Student: The target is a DUF2147 domain-containing protein from Fusobacteriaceae.

Target sequence: MKKYSIILFLVIVSQLFSKDPYVGYWEMPDGKVIIQIEKVNKEYVGYVRWLKDLTYPEGDPMEGIEQIDRKNPNSSLRKRKVMDLQVVGGLKLNKQGTSLVDGWIYDSWNGKKYYGSAKVIDDNTLSLKGSIDPWGVLGYSMKVKRVQLPK

Starting binder: QPLSSMSPREKRRAFRSFLREAIREILRRSSSEDARLIARLFEAFIPDDDDDDDDPSPADKEDILDKVSDELWDLFIDFARELVREFLRRQ

The two are predicted to dock like this:
């Protein structure tokens, strides 16, 4: 009886210490993209891991072709795929440990890069903010939901 | 006061005030539809008060973003970036 109580306690404690609330798969509000946030040393980065529409639809000049970074201002980068593209980087915990700050967010739909920050709302909700200015005045915040990567 | 000595809240307030002045100047100099749309974009993004927060963006921002063409958004971004550069130059 004591062995089962000790084992359950150690499992609960290890889960609490191993969980990083920023790390995981996060679905954008429009349901079209899932990004994976990872921690690399003290930096948080994010990659596209799922697209609702992998290929361009009927009527697009690139119909049936896998989405690429075609709006990038640097023409040498335009052929890279949107799948697995890094779209978040540079994020680091602030001094208080209450949010991620001083990062960047890239929107491959329009080819624009923004100043980025993020804050955990709860275990399954992250507020992700992009702004034109470094101070977050001309900013747009969205709630992204923790998900599992669909098959 | 130099930017380097300001708190994050003070920096946001200073830039917000600079942006409001820039909007007034845009509307003074032009009555074009593009100028009015750009001014409305700035007004939608600039917070109404001195509270700093990380709250989700209000529905009004989403409404205007749905109506803005890619070309107008590019113009707005370019102009906003120039205002950031001008603000920094004055410091």
């Amino acid at each position: 009886m004591k062995k089962y109580s000790i084992i359950l306690f150690l499992v609960i404690v290890s889960q609490l210490f191993s969980k990083d609330p920023y790390v995981g798969y996060w679905e954008m509000p429009d349901g079209k993209v899932i990004i994976q946030i990872e921690k690399v040393n003290k930096e948080y980065v994010g990659y596209v891991r799922w697209l609702k529409d992998l290929t361009y639809p009927e009527g697009d000049p690139m119909e049936g072709i896998e989405q690429i970074d075609r709006k990038n201002p640097n023409s040498s980068l335009r052929k890279r795929k949107v799948m697995d593209l890094q779209v978040v980087g540079g994020l680091k915990l602030n001094k208080q440990g209450t949010s991620l700050v001083d990062g960047w967010i890239y929107d491959s739909w329009n080819g624009k890069k923004y100043y980025g920050s993020a804050k955990v709302i709860d275990d399954n909700t992250l507020s992700l903010k992009g702004s034109i200015d470094p101070w977050g005045v001309l900013g747009y915040s969205m709630k992204v939901k923790r998900v599992q990567l669909p098959k | 006061q130099p930017l380097s000595s300001m708190s994050p809240r003070e920096k946001r307030r200073a830039f917000r005030s600079f942006l409001r002045e820039a909007i007034r100047e845009i509307l003074r100099r032009s009555s074009s539809e593009d100028a009015r749309l750009i001014a409305r974009l700035f007004e939608a993004f600039i917070p109404d008060d001195d509270d700093d927060d990380d709250d989700p963006s209000p529905a009004d921002k989403e409404d205007i973003l749905d109506k803005v063409s890619d070309e107008l958004w590019d113009l707005f971004i370019d102009f906003a970036r120039e205002l950031v550069r001008e603000f920094l130059r004055r410091q």

Tutor: Every structure and every statement about binding here comes from computation, not experiment.

Student: Does S57A/K61R/L65N/F76Y weaken the binder's predicted hold?

Tutor: Yes, the predicted hold is reduced. The binder's loop residue S57 hydrogen-bonds to target S141, while A57 makes no steady contact. In helix 3, R61 keeps K61's packing on target Y140 but loses its hydrogen bond to the G139 backbone, and N65 loses L65's contact with Y140. Y76 still meets target I132. Those losses probably outweigh a new contact between binder F45 and Y140, so the starting design remains the current lead.

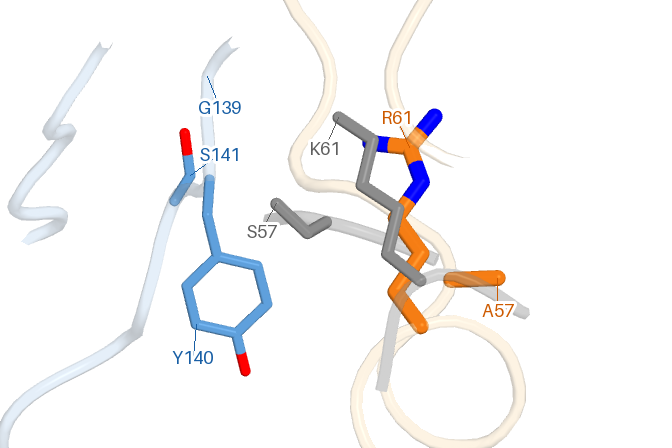
K61R and S57A near target G139, Y140 and S141, with old side chains gray, new ones orange and target residues blue. In every panel, a dashed line is a polar contact in that particular model; the text follows the consensus of the predictions, so the two can differ.

Student: Would L3I/R12V/W73L/D78Q be expected to raise or lower binding?

Tutor: It is predicted to lower it sharply, and no reliable bound structure emerges. In helix 1, binder R12 lies against target W135 and V137, which a short valine may not reach. The other three positions only graze the target, though they could matter to the binder's fold.

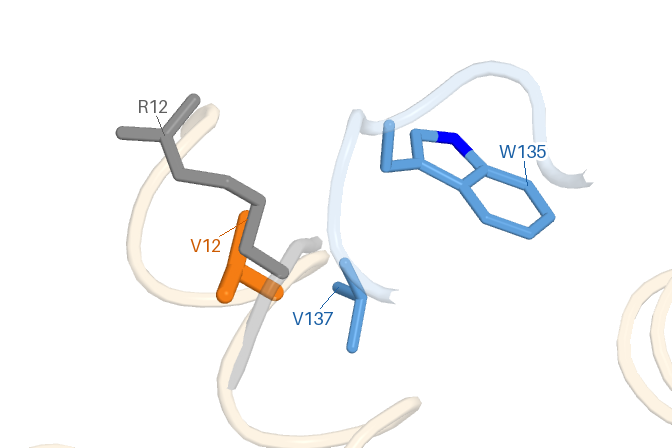
R12V beside target W135 and V137, with the variant overlaid on the earlier pose.

Student: Is K11I/E62D predicted to hold on more tightly?

Tutor: In the model, yes, and it becomes the current lead. Binder I11 packs against target W135 as lysine did, and D62 keeps glutamate's hydrogen bond and packing with target Y140. A nonpolar side chain may suit the tryptophan better, but the unchanged contacts don't explain the gain.

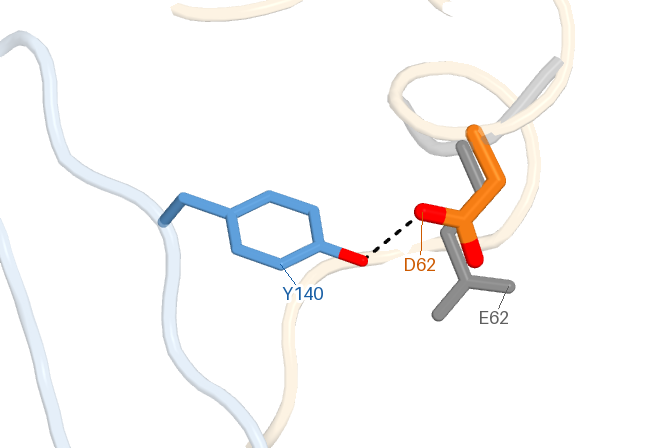
E62D beside target Y140.

Student: What happens to predicted binding with F15D/L19I/W73Y/D74E?

Tutor: It likely plummets, leaving the binder's placement uncertain. In the current lead, F15 rests on target D133, W135 and V137, and L19 on L138. In helix 4, binder W73 hydrogen-bonds to target Y114, and D74 forms a salt bridge with K112. I suspect F15D most, since it puts a negative charge against greasy residues and another aspartate, but it isn't tested alone.

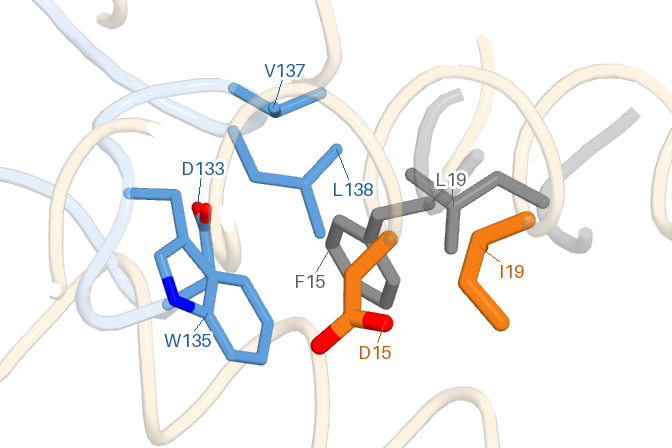
F15D and L19I near target D133, W135, V137 and L138, overlaid on the earlier pose.

Student: Does I11P/R12Y loosen the modelled hold?

Tutor: Yes, severely, by prediction, with no dependable pose. Binder I11 and R12 both cover target W135, and R12 also reaches V137. Proline lacks the backbone NH that a helix uses for hydrogen bonding, so it may distort helix 1. Tyrosine may also fit poorly where a flexible arginine lay.

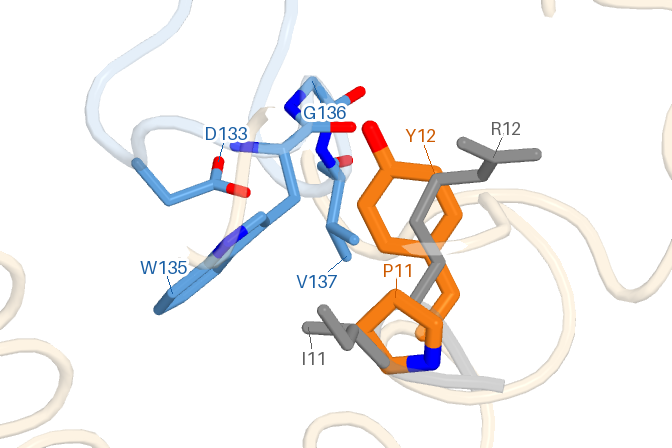
I11P and R12Y near target W135 and V137, overlaid on the earlier pose.

Student: Should S31N/I77Y/V84T/L88K push computed binding up or down?

Tutor: Up, most likely, and this is the new current lead. In helix 4, Y77 keeps isoleucine's packing on target K112 and I132, adds Y114, and hydrogen-bonds to the K113 backbone. Binder R81 gives up its own bond to that backbone and settles against I132. T84 adds target P134 to valine's contacts with D133 and W135, K88 still lies on W135, and position 31 makes no steady contact either way. Tyrosine's ring and hydroxyl plausibly help, though the four changes share the credit.

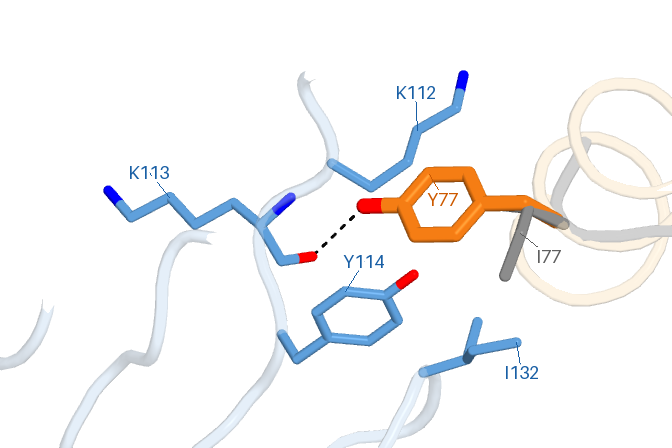
I77Y among target K112, K113, Y114 and I132.

Student: Is the predicted grip any tighter with A80G/K88A?

Tutor: Seemingly not; it loosens greatly, and the model finds no convincing complex. Binder A80 touches target I132, and K88 lies along W135. Both changes remove packing atoms, and glycine also tends to destabilize a helix.

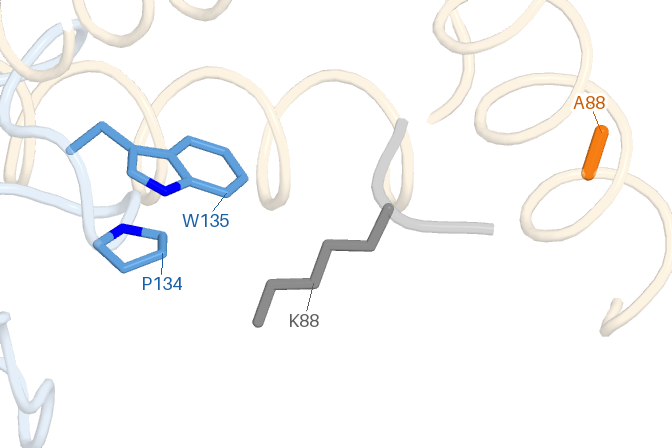
K88A near target P134 and W135, overlaid on the earlier pose.

Student: What becomes of modelled binding with D55E/D74Y/Y77E/F87L?

Tutor: It likely drops steeply, and the pose becomes unreliable. Binder D55 only brushes target S141, so the helix 4 changes seem costlier. They remove the charge that pairs D74 with target K112, the Y77 ring that spans K112, Y114 and I132, and the F87 ring against W135.

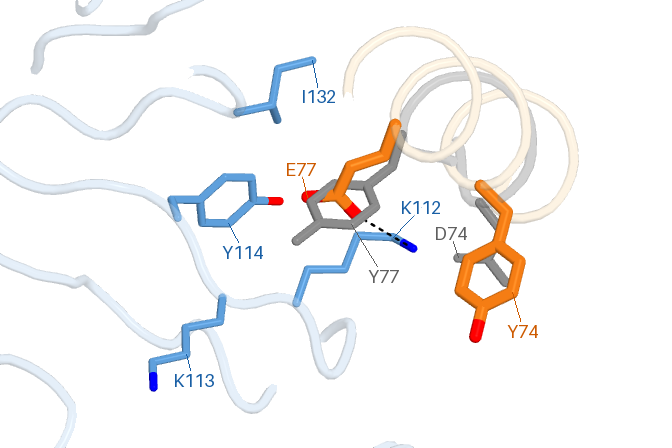
Y77E and D74Y near target K112, K113, Y114 and I132.

Student: Is F42L/F45Q/D55N/Y77I expected to reduce the hold?

Tutor: Yes, the predicted hold falls drastically, with no trustworthy pose. In helix 2, binder F42 and F45 both press on target L138, and F45 also on G139. D55 contributes little contact. Isoleucine at 77 cannot make tyrosine's hydrogen bond, but it packed against the target in the starting design, so I suspect the loss of the two phenylalanines more.

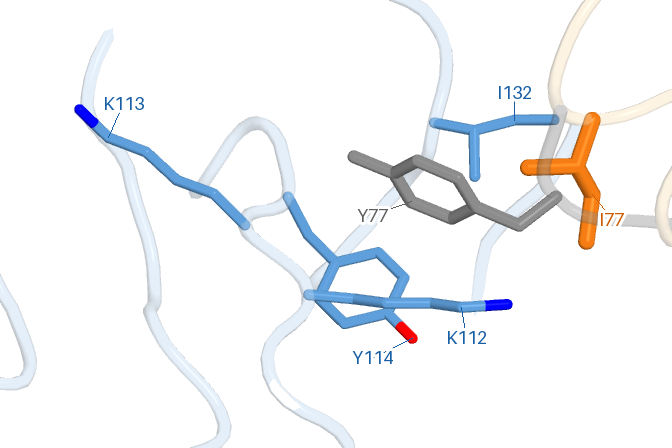
Y77I near target K112, K113, Y114 and I132.

Student: Is R12H/F87L predicted to raise or lower binding?

Tutor: The model expects it to fall a great deal. Binder H12 keeps arginine's contact with target V137 but loses W135, and the binder's loop residue P47 comes off V137. L87 still touches W135, though without an aromatic ring. Thinner coverage of this target loop may be the cause.

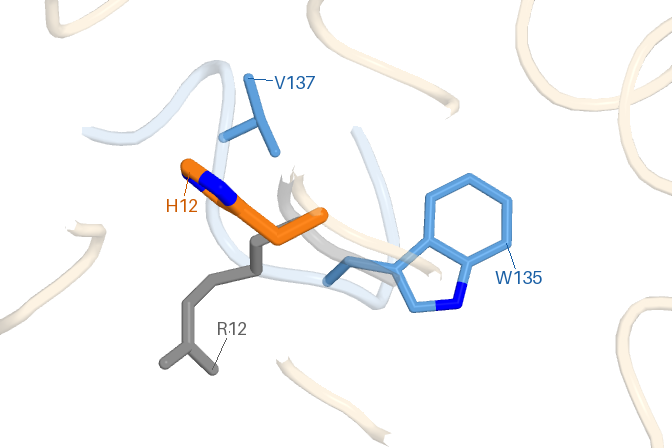
R12H beside target W135 and V137.

Student: Is W73Y/F79L expected to grip more tightly?

Tutor: The prediction says yes, so it becomes the current lead. Binder Y73 hydrogen-bonds to target Y114 as tryptophan did, while losing the packing against it. Position 79, also in helix 4, has no steady target contact before or after, so the contacts leave this gain unexplained. W73Y also appeared in the variant with F15D, which suggests the other changes caused that collapse.

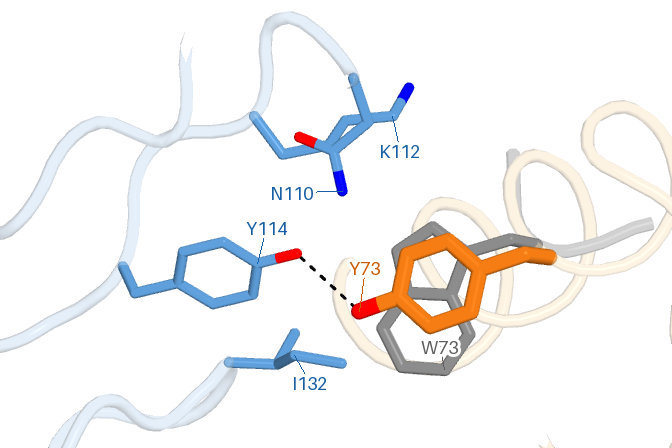
W73Y near target N110, K112, Y114 and I132.

Student: What happens to computed binding with A80G/R81V?

Tutor: It likely goes far down. Binder A80 and R81 both pack against target I132, and neither replacement keeps a steady contact. Binder F45 and P58 also lose target Y140, hinting at a wider shift in how the binder sits.

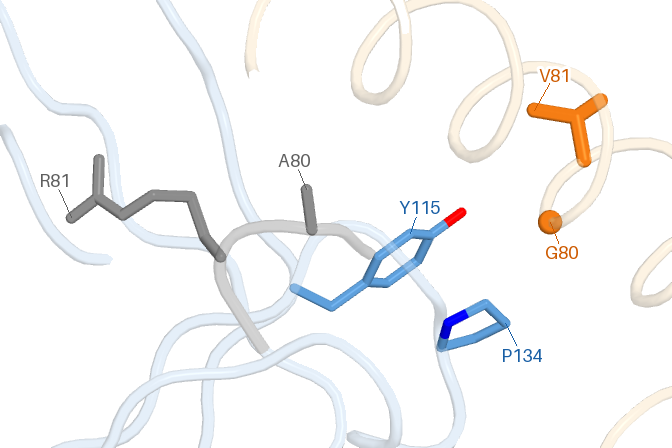
R81V and A80G near target Y115 and P134, with the old binder overlaid on the new pose.

Student: Does L19V/P58T/D63A/K88E weaken the modelled hold?

Tutor: No, the predicted hold is about the same, and the current lead stays. Binder V19 loses leucine's contact with target L138, but F15 picks it up, perhaps compensating. Binder D55 loses a hydrogen bond to target S141, and position 63 makes no steady contact. T58 still packs on target Y140 and E88 on W135. That reversal of charge suggests position 88 offers mainly its carbon chain.

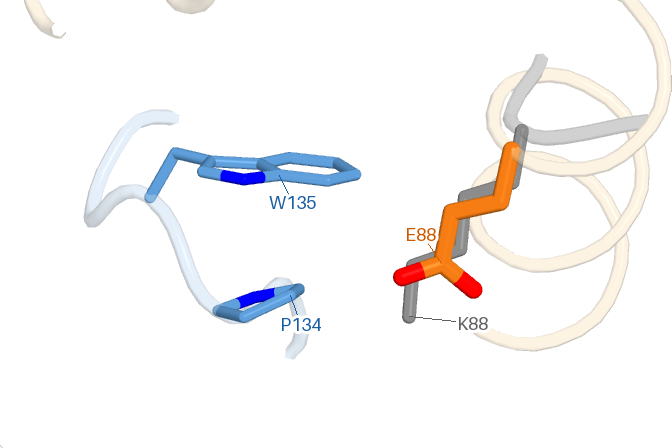
K88E beside target P134 and W135.

Student: Would E21R/K61Q be expected to raise or lower binding?

Tutor: It is predicted to lower it heavily, with no credible pose. Binder E21, in helix 1, has no steady target contact, whereas K61 lies along target Y140 and hydrogen-bonds to the G139 backbone. The shorter, neutral glutamine may not manage both, although the charge reversal at 21 could also matter.

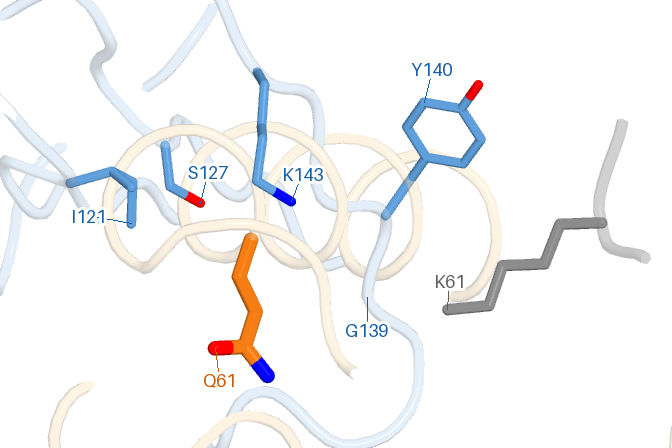
K61Q near target S127, G139, Y140 and K143, overlaid on the earlier pose.

Student: Is K61Q/A80G predicted to hold on more tightly?

Tutor: Seemingly not; the modelled grip is far looser and the placement uncertain. It removes both the binder lysine that bonds to target G139 and the methyl group that meets target I132. Each change has also appeared in other variants predicted to be much weaker, so either could be responsible.

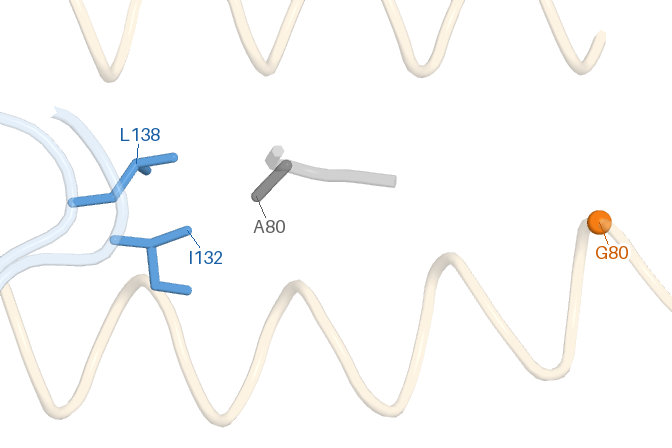
A80G near target I132 and L138, overlaid on the earlier pose.

Student: Where does predicted binding go with L19I/Y77Q?

Tutor: Probably far down, again without a reliable complex. Binder L19 touches target L138, but a variant with valine there held up. That points toward Y77Q: glutamine can hydrogen-bond, but lacks a broad ring to cover target K112, Y114 and I132.

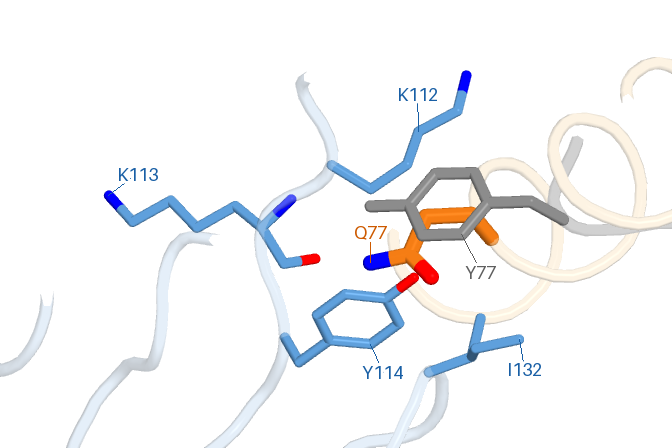
Y77Q near target K112, K113, Y114 and I132, overlaid on the earlier pose.

Student: Does L19F/F45T/P58W/K61H reduce the computed hold?

Tutor: Yes, greatly, in the prediction, and no clear pose remains. Binder F45 spans target L138, G139 and Y140, which threonine is probably too small to do, and histidine may miss K61's bond to G139. Larger rings at binder positions 19 and 58 could also crowd target L138 and Y140.

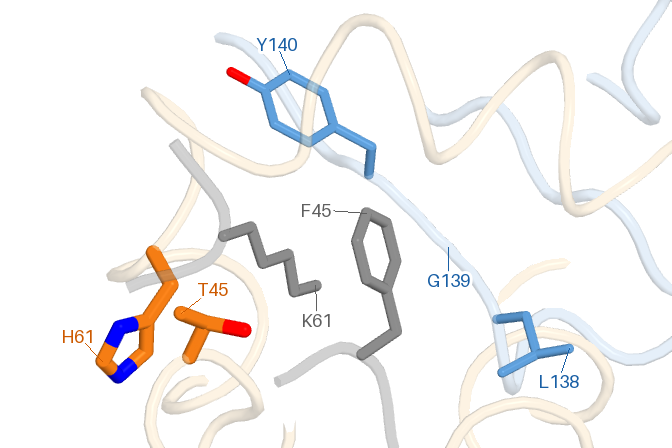
F45T and K61H near target L138, G139 and Y140, overlaid on the earlier pose.

Student: Is E71D/R81V predicted to raise or lower binding?

Tutor: Neither; predicted binding remains about level, so the current lead stays. Position 71 makes no steady contact, and V81 only skims target I132, where arginine packed. Binder F45 and L65 lose target Y140, and T84 loses P134, at little apparent cost. Since R81V is tolerated here, A80G is the likelier culprit in A80G/R81V.

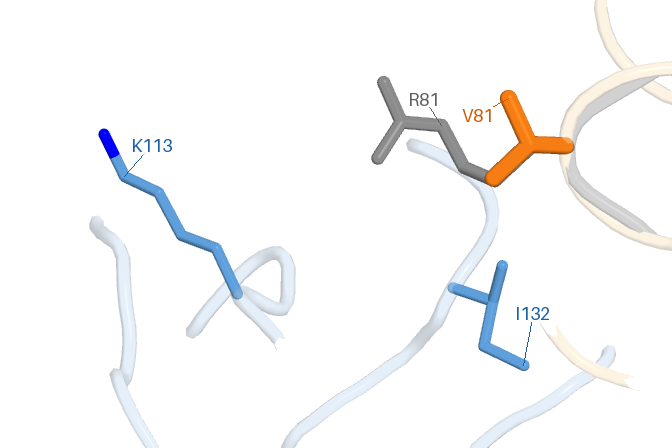
R81V near target K113 and I132.

Student: Which design is best overall?

Tutor: The one carrying K11I/E62D, S31N/I77Y/V84T/L88K and W73Y/F79L. It is predicted to bind far better than the starting design, with a confidently modelled interface.

Final binder: QPLSSMSPREIRRAFRSFLREAIREILRRSNSEDARLIARLFEAFIPDDDDDDDDPSPADKDDILDKVSDELYDLFYDLARELTREFKRRQ

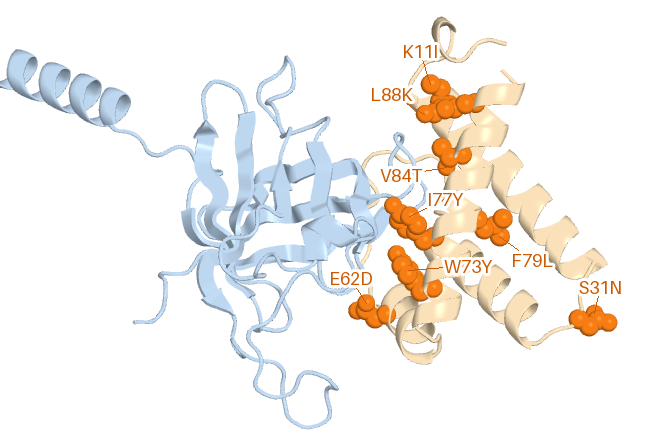
The final complex, with the target pale blue, the binder pale orange and side chains that differ from the start as orange spheres.

Student: What does this target want from a binder?

Tutor: The predictions favor broad, largely nonpolar coverage of the target loop from I132 to L138. Target W135 is surrounded by binder I11, R12, F15, T84, F87 and the long side chain at 88, which can carry either charge. Phenylalanines at binder positions 42 and 45 cover target L138, while F76 and the small A80 meet I132.

On the flanking strands, they favor packing combined with polar bonds. Binder K61 bonds to the target's G139 backbone and D62 to Y140. On the other side, binder Y73 bonds to target Y114, D74 pairs with K112, and Y77 packs broadly while bonding to the K113 backbone.

They argue against proline or glycine within the contacting helices, a charge at 15, replacing R12 or K61, and losing the rings at 45, 77 or 87. Binder positions 19, 58 and 81 appear to tolerate some substitutions. Because every variant combines changes, each single-position preference remains an inference.